Target, a bacterial DUF2958 domain-containing protein: MQLITEEVLKILLANGLKSACDPDHDPYPVIKLFTPDANATWLISEAHPGEPDILFGLCDLGLGFPELGSVRLSEIEAIRGAIGLPVERDIHFKAERPISEYARLALVTRSITV

Starting binder, a nanobody: QVQLQESGGGLVQAGGSLRLSCAASGTSSRILLAGWYRQAPGKEREFVATILGELMTNYADSVKGRFTISRDNAKNTVYLQMNSLKPEDTAVYYCAVKLNNILGPGGEFDYWGQGTQVTVSS

Computed backbone of the complex, before any changes:
Amino acid sequence: MQLITEEVLKILLANGLKSACDPDHDPYPVIKLFTPDANATWLISEAHPGEPDILFGLCDLGLGFPELGSVRLSEIEAIRGAIGLPVERDIHFKAERPISEYARLALVTRSITV
Amino acid sequence: QVQLQESGGGLVQAGGSLRLSCAASGTSSRILLAGWYRQAPGKEREFVATILGELMTNYADSVKGRFTISRDNAKNTVYLQMNSLKPEDTAVYYCAVKLNNILGPGGEFDYWGQGTQVTVSS
Repeated sequence: MQLITEEVLKILLANGLKSACDPDHDPYPVIKLFTPDANATWLISEAHPGEPDILFGLCDLGLGFPELGSVRLSEIEAIRGAIGLPVERDIHFKAERPISEYARLALVTRSITV
Repeated sequence: QVQLQESGGGLVQAGGSLRLSCAASGTSSRILLAGWYRQAPGKEREFVATILGELMTNYADSVKGRFTISRDNAKNTVYLQMNSLKPEDTAVYYCAVKLNNILGPGGEFDYWGQGTQVTVSS
């Protein structure tokens, strides 16, 4: 299964384009990625319109310091956890709030809890 | 055998800047995750900054906006640019790395440096 399908990428790019034009744009996360055999989680809301391998979202490595930032999809795809499993997409994830609200909540709990 | 060598520490006045370097030798593997930690005398070692891959950085609240972690993959080296230094930043600074693309539970590091002293005078 692709981590990011063409349909998901179109949504991420649309969010990225709108964010480039509107500094108040605060999209809902589109997908959740996670390591099944480690403690990393990403909530991804945007892809860079000029460089779609660059994603933006809320990143949590399990170190207690979740943070909004950019990450390369190709680097996420190369990650393996403790027993060699790749990063997976959570097909049951449905965003209930904008990315900024998830980031604020993660600061309180020091992790992404969804 | 992998070795990490920190450099760039020293004595600096408050408000000054230092750039720490951490060079990994003894391996052809790329750095997946790198971090800087610090320990003042009588204190527990504390997180300063991490970088995963090329772009994903995280910082402790006490250093955000003042410190920048970066890397040079060609030199297999990680940097910490420290600006607007305060006496509270005085500590031994340690680099830590995880090589290859395997994350452990909790994101633990494989190798640690010996440390470099940073002293910020008022």

The site combined target strands carrying Cys59 and Glu67 through Arg72, loops carrying Leu61, Leu63, Phe65 and Ile79, and helical Glu75. The nanobody met it mainly through CDR2, with help from CDR3 and framework Phe47. Numbering runs sequentially along each chain rather than by an antibody scheme. All structures and outcomes were computed, not measured. Each variant was compared with its parent, the best design up to that point.

The binder with histidine in place of Leu33 (CDR1) and glutamate in place of Tyr59 (CDR2) was predicted to bind about as avidly as the parent. His33 settled against target Leu61 and Leu63, while position 59 lost its backbone hydrogen bond to target Glu67. The pose shifted, trading contacts near target Phe65 for others near Ile79. Neither swap was kept.

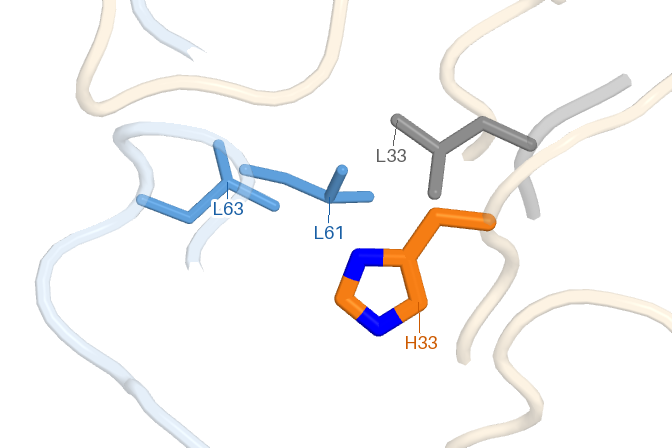
Histidine in place of Leu33 beside target Leu61 and Leu63, with the old side chain gray, the new one orange and target residues blue. In every panel, a dashed line is a polar contact in that particular model; some don't hold up in repeat predictions, and the text doesn't count them.

With phenylalanine in place of Leu52 and glutamine in place of Asn58, both in CDR2, predicted affinity was higher. Phe52 retained leucine's contacts with target Leu61 and Ile79 and also reached Val71 and Glu75, plausibly filling this largely hydrophobic patch better. Gln58 hydrogen-bonded to the backbone of target Cys59 instead of Phe65, against which it now rested. Both swaps entered the parent.

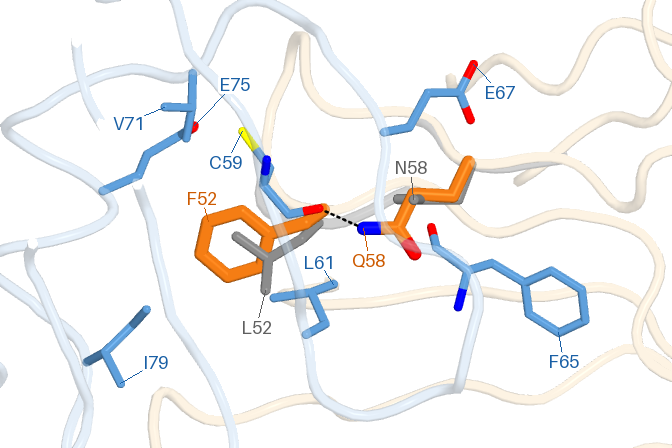
Phenylalanine in place of Leu52 and glutamine in place of Asn58, with target Cys59, Leu61, Phe65, Val71 and Ile79.

The modelled interaction suffered badly with tyrosine in place of Phe52. The ring still touched target Glu75 and Ile79 but left Leu61 and Val71. The added hydroxyl probably fitted poorly among those nonpolar side chains. Phenylalanine stayed.

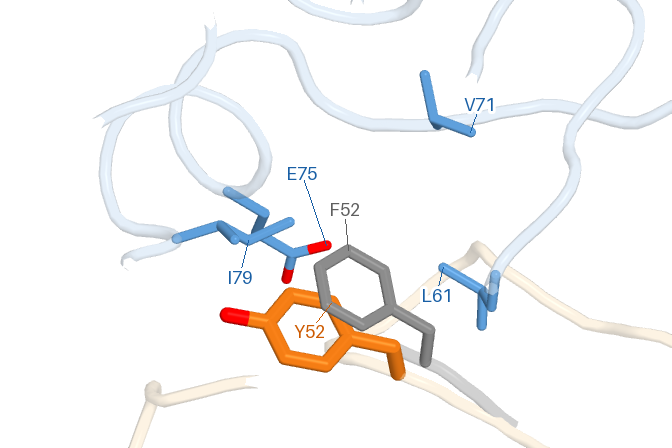
Tyrosine in place of Phe52, with target Leu61, Val71, Glu75 and Ile79.

With proline in place of Leu55 and tyrosine in place of Thr57, the complex was predicted to form far less readily. No reliable pose emerged. Leu55 had lain against target Ile54 and Ser70, while Thr57 only grazed Glu67. Proline may have distorted CDR2, though the tyrosine could also have been responsible. Both were dropped.

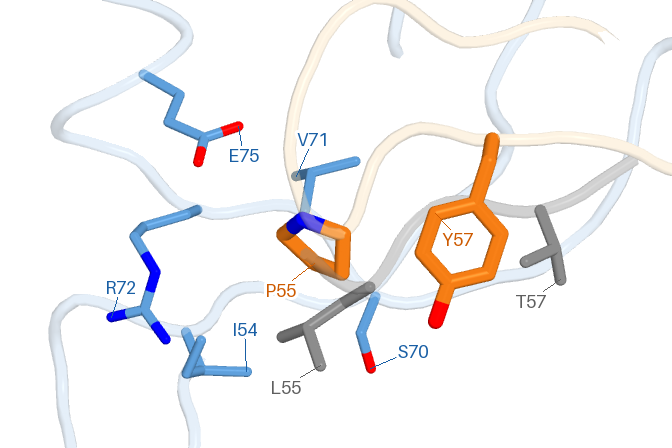
Proline in place of Leu55 and tyrosine in place of Thr57, with target Ile54, Ser70 and Val71.

The binder with phenylalanine in place of Met56 was expected to bind more avidly than the parent. Methionine had covered target Cys59, Leu61 and Val71. The ring added Glu67 and Gly69, and its backbone hydrogen-bonded to that of Ser70. A broad, flat side chain seemed to suit this strand surface. Binder Gln58 also traded its bond to target Cys59 for one to Glu67. The swap was carried forward.

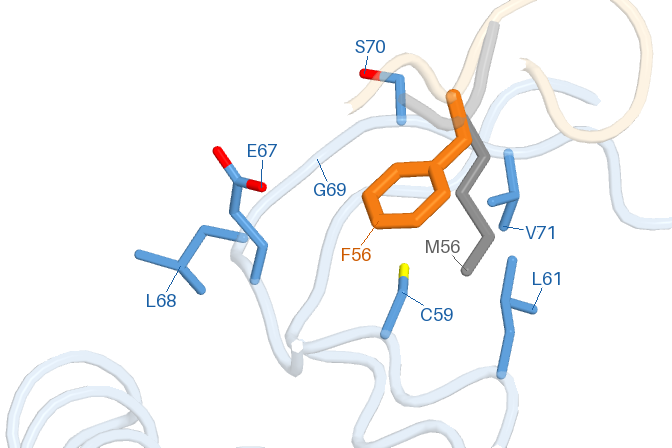
Phenylalanine in place of Met56, with target Cys59, Leu61, Glu67, Gly69, Ser70 and Val71.

Once asparagine stood in place of Leu55 and methionine in place of Gly106 (CDR3), predicted affinity was much lower. The binder could not be placed with confidence. Asparagine would offer target Ile54 less nonpolar surface, and methionine might crowd the spot where glycine had brushed target Asn39, Gly62 and Leu63. The effects could not be separated, and neither swap was kept.

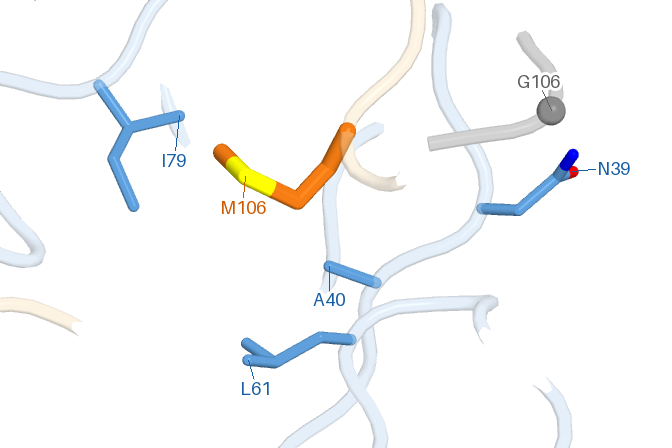
Methionine in place of Gly106, laid onto the parent's pose, with target Asn39, Leu61 and Ile79.

The computed interaction suffered greatly with proline in place of Phe52 and threonine in place of Phe56. No dependable pose remained. Removing both rings probably stripped much of the cover from target Leu61 and Val71. The parent stood.

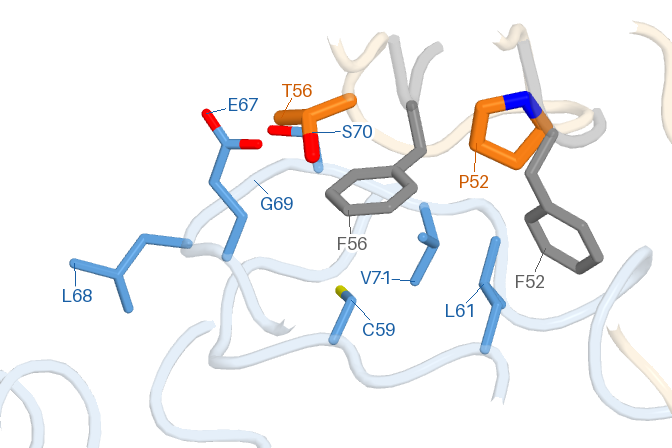
Threonine in place of Phe56 and proline in place of Phe52, laid onto the parent's pose, with target Cys59, Leu61 and Val71.

With asparagine in place of Leu33 and serine in place of Asn101 (CDR3), the complex was expected to form far less readily. The pose was again uncertain. Leu33 had only skimmed target Leu61 and Leu63, while Asn101 had touched Ala78 and bonded to Arg80 through the backbone, as serine also could. These contacts did not explain so large a drop. Both swaps were discarded.

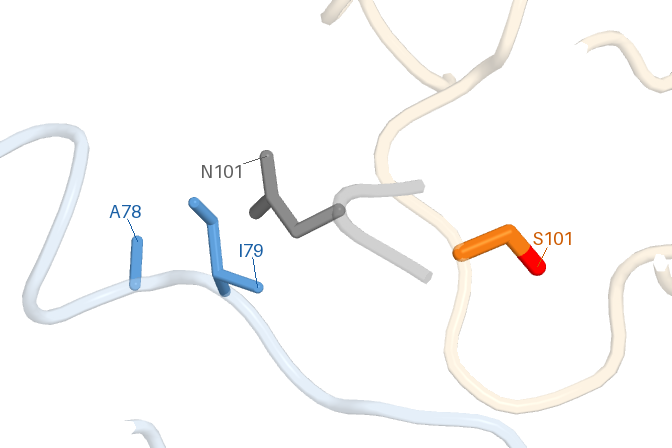
Serine in place of Asn101, laid onto the parent's pose, with target Ala78 and Ile79.

The binder with leucine back in place of Phe52 was predicted to bind far less avidly. Leucine touched target Leu61 but missed Val71 and Ile79, and binder Gln58 lost its bond to target Glu67. This single reversal supported a role for the ring's reach, and Phe52 was retained.

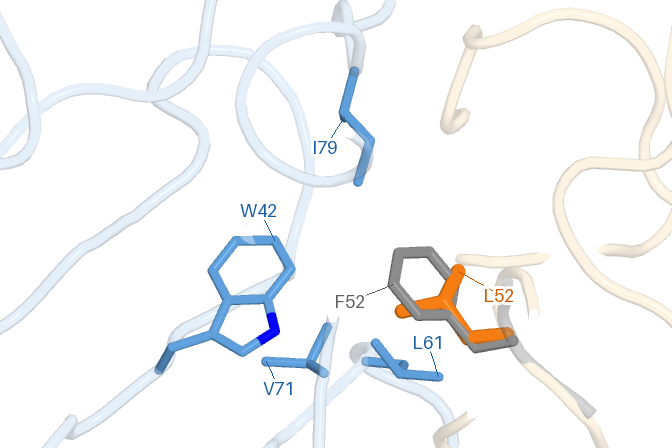
Leucine in place of Phe52, with target Leu61, Val71 and Ile79.

With lysine in place of Glu54 (CDR2) and leucine in place of Pro105 (CDR3), modelled affinity fell sharply. Lysine relieved the like-charge pairing with target Glu75 but forfeited the salt bridge to Arg72. Leu105 still touched target Ala82 but lacked proline's backbone hydrogen bond to Asn39. Either loss could have mattered, and neither swap was kept.

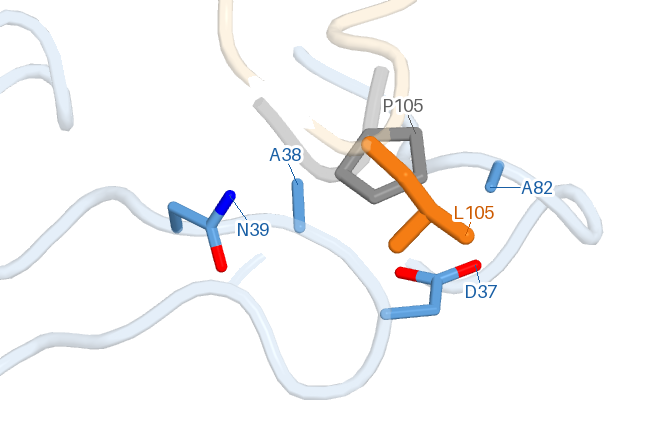
Leucine in place of Pro105, with target Asn39 and Ala82.

The predicted interaction was essentially unaffected by isoleucine in place of Gln58 and methionine in place of Asn101. Ile58 exchanged hydrogen bonds to target Phe65 and Glu67 for nonpolar contact with Phe65. Met101 held on to target Ala78 and Arg80 and extended to Glu75. Added packing may have offset the lost bonds. The parent remained.

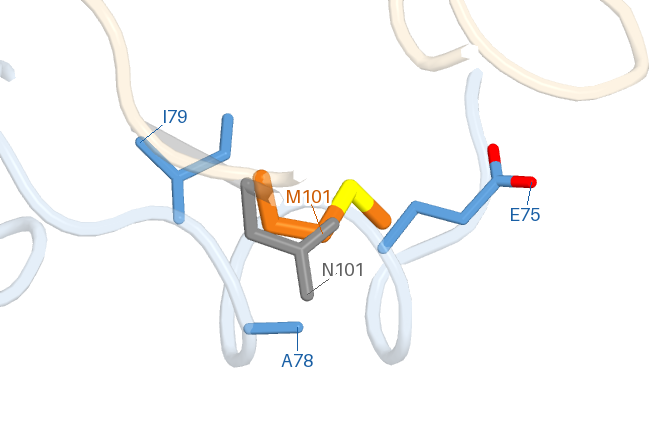
Methionine in place of Asn101, with target Glu75, Ala78 and Ile79.

With methionine in place of both Phe56 and Gln58, the complex was computed to form less readily. Met56 kept the backbone bond to target Ser70 but no longer reached Leu61 or Val71. Met58 lay against target Cys59 and Leu61, without glutamine's hydrogen bonds. That packing apparently fell short of compensating, and both swaps were dropped.

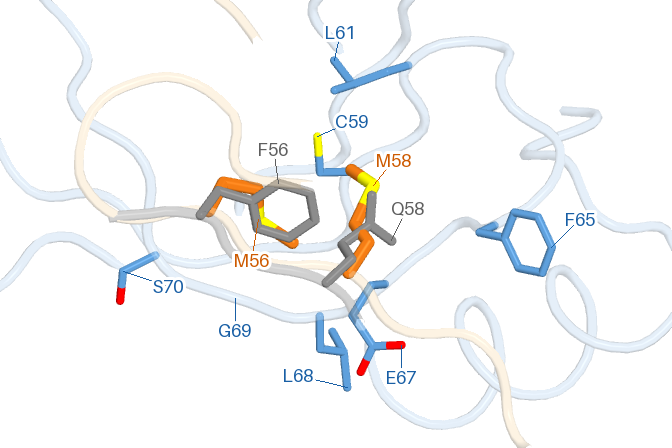
Methionine in place of Phe56 and Gln58, with target Cys59, Leu61, Phe65, Glu67 and Ser70.

The binder with threonine in place of Leu32 (CDR1) and glutamine in place of Phe56 was expected to bind about as avidly as the parent. Neither residue at 32 made steady contact. Gln56 preserved contact with target Cys59, Leu61, Val71 and the Ser70 backbone, and added a hydrogen bond to Trp42, suggesting that a polar side chain could also serve here. Neither swap was adopted.

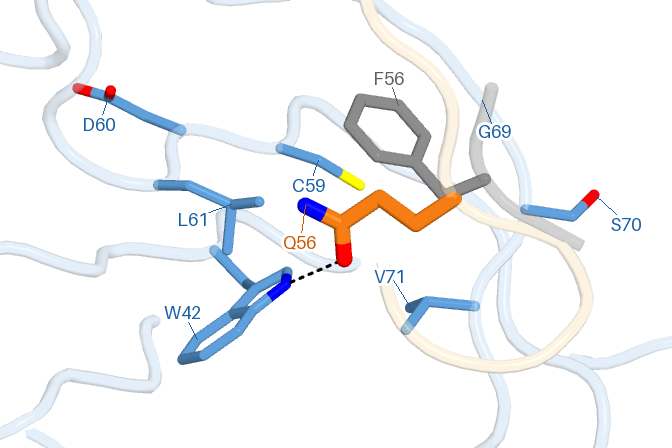
Glutamine in place of Phe56, with target Trp42, Cys59, Leu61, Ser70 and Val71.

Once serine stood in place of Gly53 (CDR2), predicted affinity was much lower. Serine hydrogen-bonded to target Glu75, which glycine had hardly touched, but the backbone bonds from binder Glu54 to Glu75 and from Phe56 to target Ser70 disappeared. The loop may have needed glycine's small size or flexibility. Gly53 stayed.

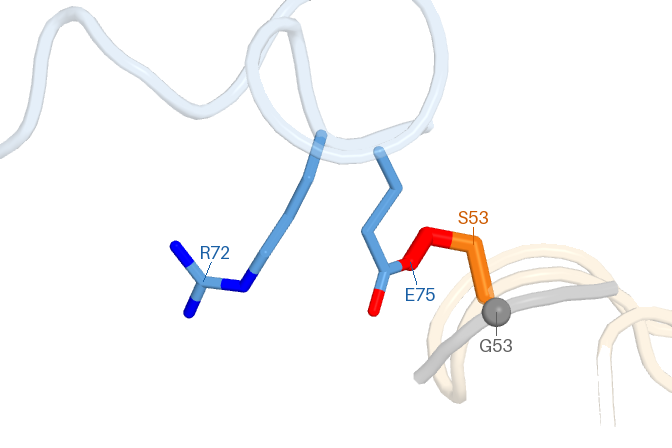
Serine in place of Gly53, with target Arg72 and Glu75.

The modelled interaction benefited from aspartate in place of Lys98 and leucine in place of Gly107, both in CDR3. Position 98 made no steady target contact before or after, and position 107 merely went from grazing target Leu63 to grazing Gly62. The contacts did not explain the gain, though loop shape or overall charge might have contributed. Both swaps joined the parent.

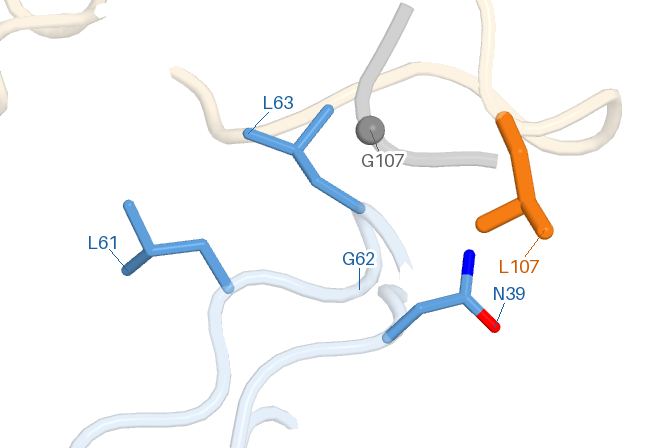
Leucine in place of Gly107, with target Gly62 and Leu63.

With lysine in place of Gln58, the complex was predicted to form far less readily. Lysine made a salt bridge to target Glu67 and leaned on Phe65, but lost the hydrogen bond to the Phe65 backbone. Since isoleucine had been tolerated in a paired swap, the cost of partly burying a charge seemed a likelier cause than the lost bond alone. Gln58 was retained.

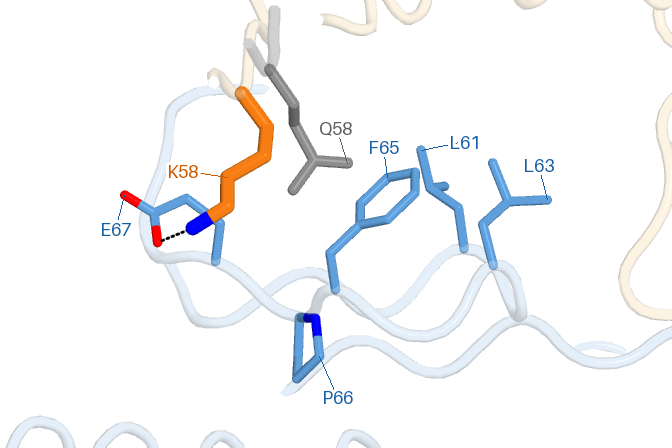
Lysine in place of Gln58, with target Phe65 and Glu67.

The binder with glutamine in place of Gly53 was expected to bind far less avidly. Glutamine touched target Val71, Arg72 and Glu75 and bonded to the Arg72 backbone. However, binder Glu54 lost its salt bridge and backbone bond, and Phe56 left target Val71. As with serine, the new contacts seemed to come at the neighbors' expense. The swap was dropped.

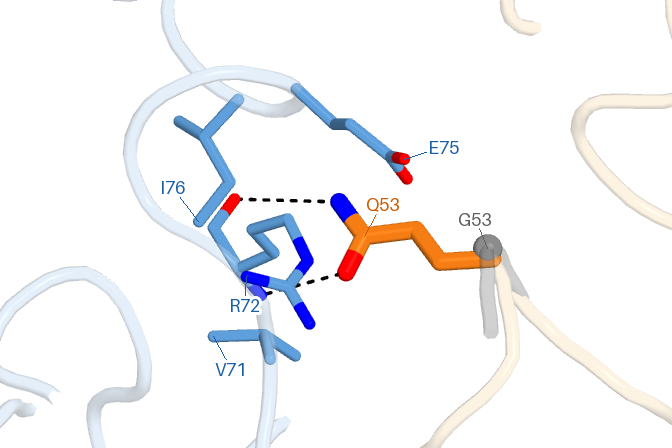
Glutamine in place of Gly53, with target Val71, Arg72 and Glu75.

With serine in place of Gly53 and methionine in place of Phe56, computed affinity was much lower. Ser53 again bonded to target Glu75 while binder Glu54 lost its backbone bond there. Of the target residues the ring had covered, Met56 kept only Cys59. Each swap had been unfavorable separately in earlier designs, and neither was kept.

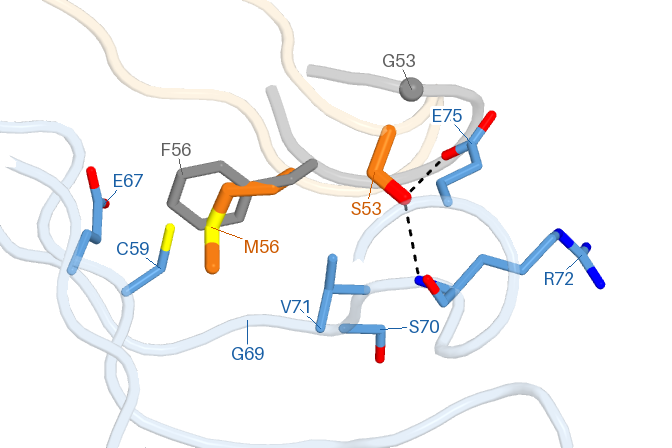
Methionine in place of Phe56 and serine in place of Gly53, with target Cys59, Val71 and Glu75.

The predicted interaction suffered severely with aspartate in place of Thr50 (CDR2) and glutamine in place of Glu54. No credible pose was found. Aspartate would put a charge where threonine had met target Leu63, and glutamine could not sustain the salt bridge to Arg72. Either could have been responsible, and both were discarded.

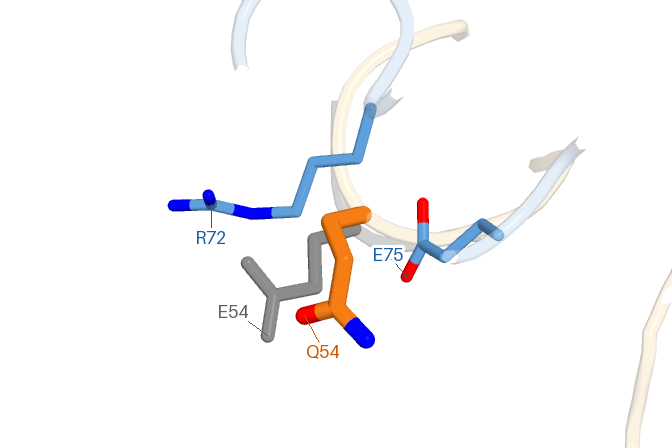
Glutamine in place of Glu54, laid onto the parent's pose, with target Arg72 and Glu75.

The best design overall carried Phe52, Phe56, Gln58, Asp98 and Leu107. It had a confidently modelled interface and was predicted to bind far better than the starting nanobody.

Final binder: QVQLQESGGGLVQAGGSLRLSCAASGTSSRILLAGWYRQAPGKEREFVATIFGELFTQYADSVKGRFTISRDNAKNTVYLQMNSLKPEDTAVYYCAVDLNNILGPGLEFDYWGQGTQVTVSS

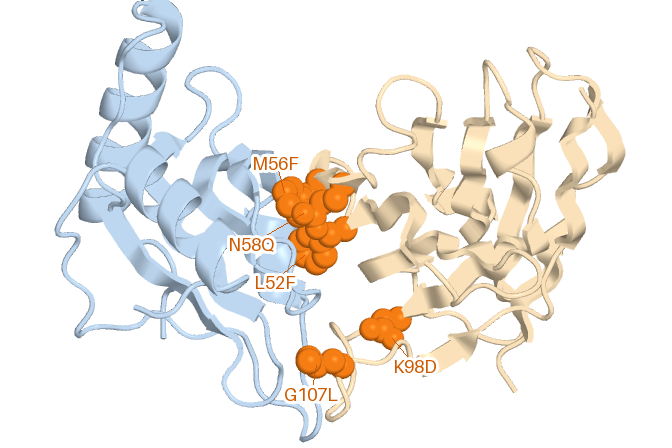
The whole final complex, with the target pale blue, the binder pale orange and side chains that differ from the start as orange spheres.

The predictions favored an interface carried by CDR2. Binder position 52 did best with phenylalanine spanning target Leu61, Val71 and Ile79, rather than leucine or tyrosine. Position 56 favored a side chain covering target Cys59, Leu61 and Val71: phenylalanine surpassed methionine, and glutamine held level in a paired swap. Position 58 suited a neutral residue beside target Phe65 and Glu67, with glutamine retained, isoleucine tolerated in a pair and lysine strongly disfavored. Position 53 favored glycine, even over side chains that made hydrogen bonds of their own.

Binder Glu54, paired with target Arg72, and Leu55, against target Ile54, looked worth preserving, although each was changed only alongside another residue. Around this core, binder Phe47 met target Phe65, Thr50 met Leu63, and Leu32 and Ile102 met Ile79. Asp98 and Leu107 were favored together for reasons that remained unclear. Overall, the predictions favored close packing over the target's hydrophobic patch and argued against adding polar contacts that disturbed those CDR2 already made.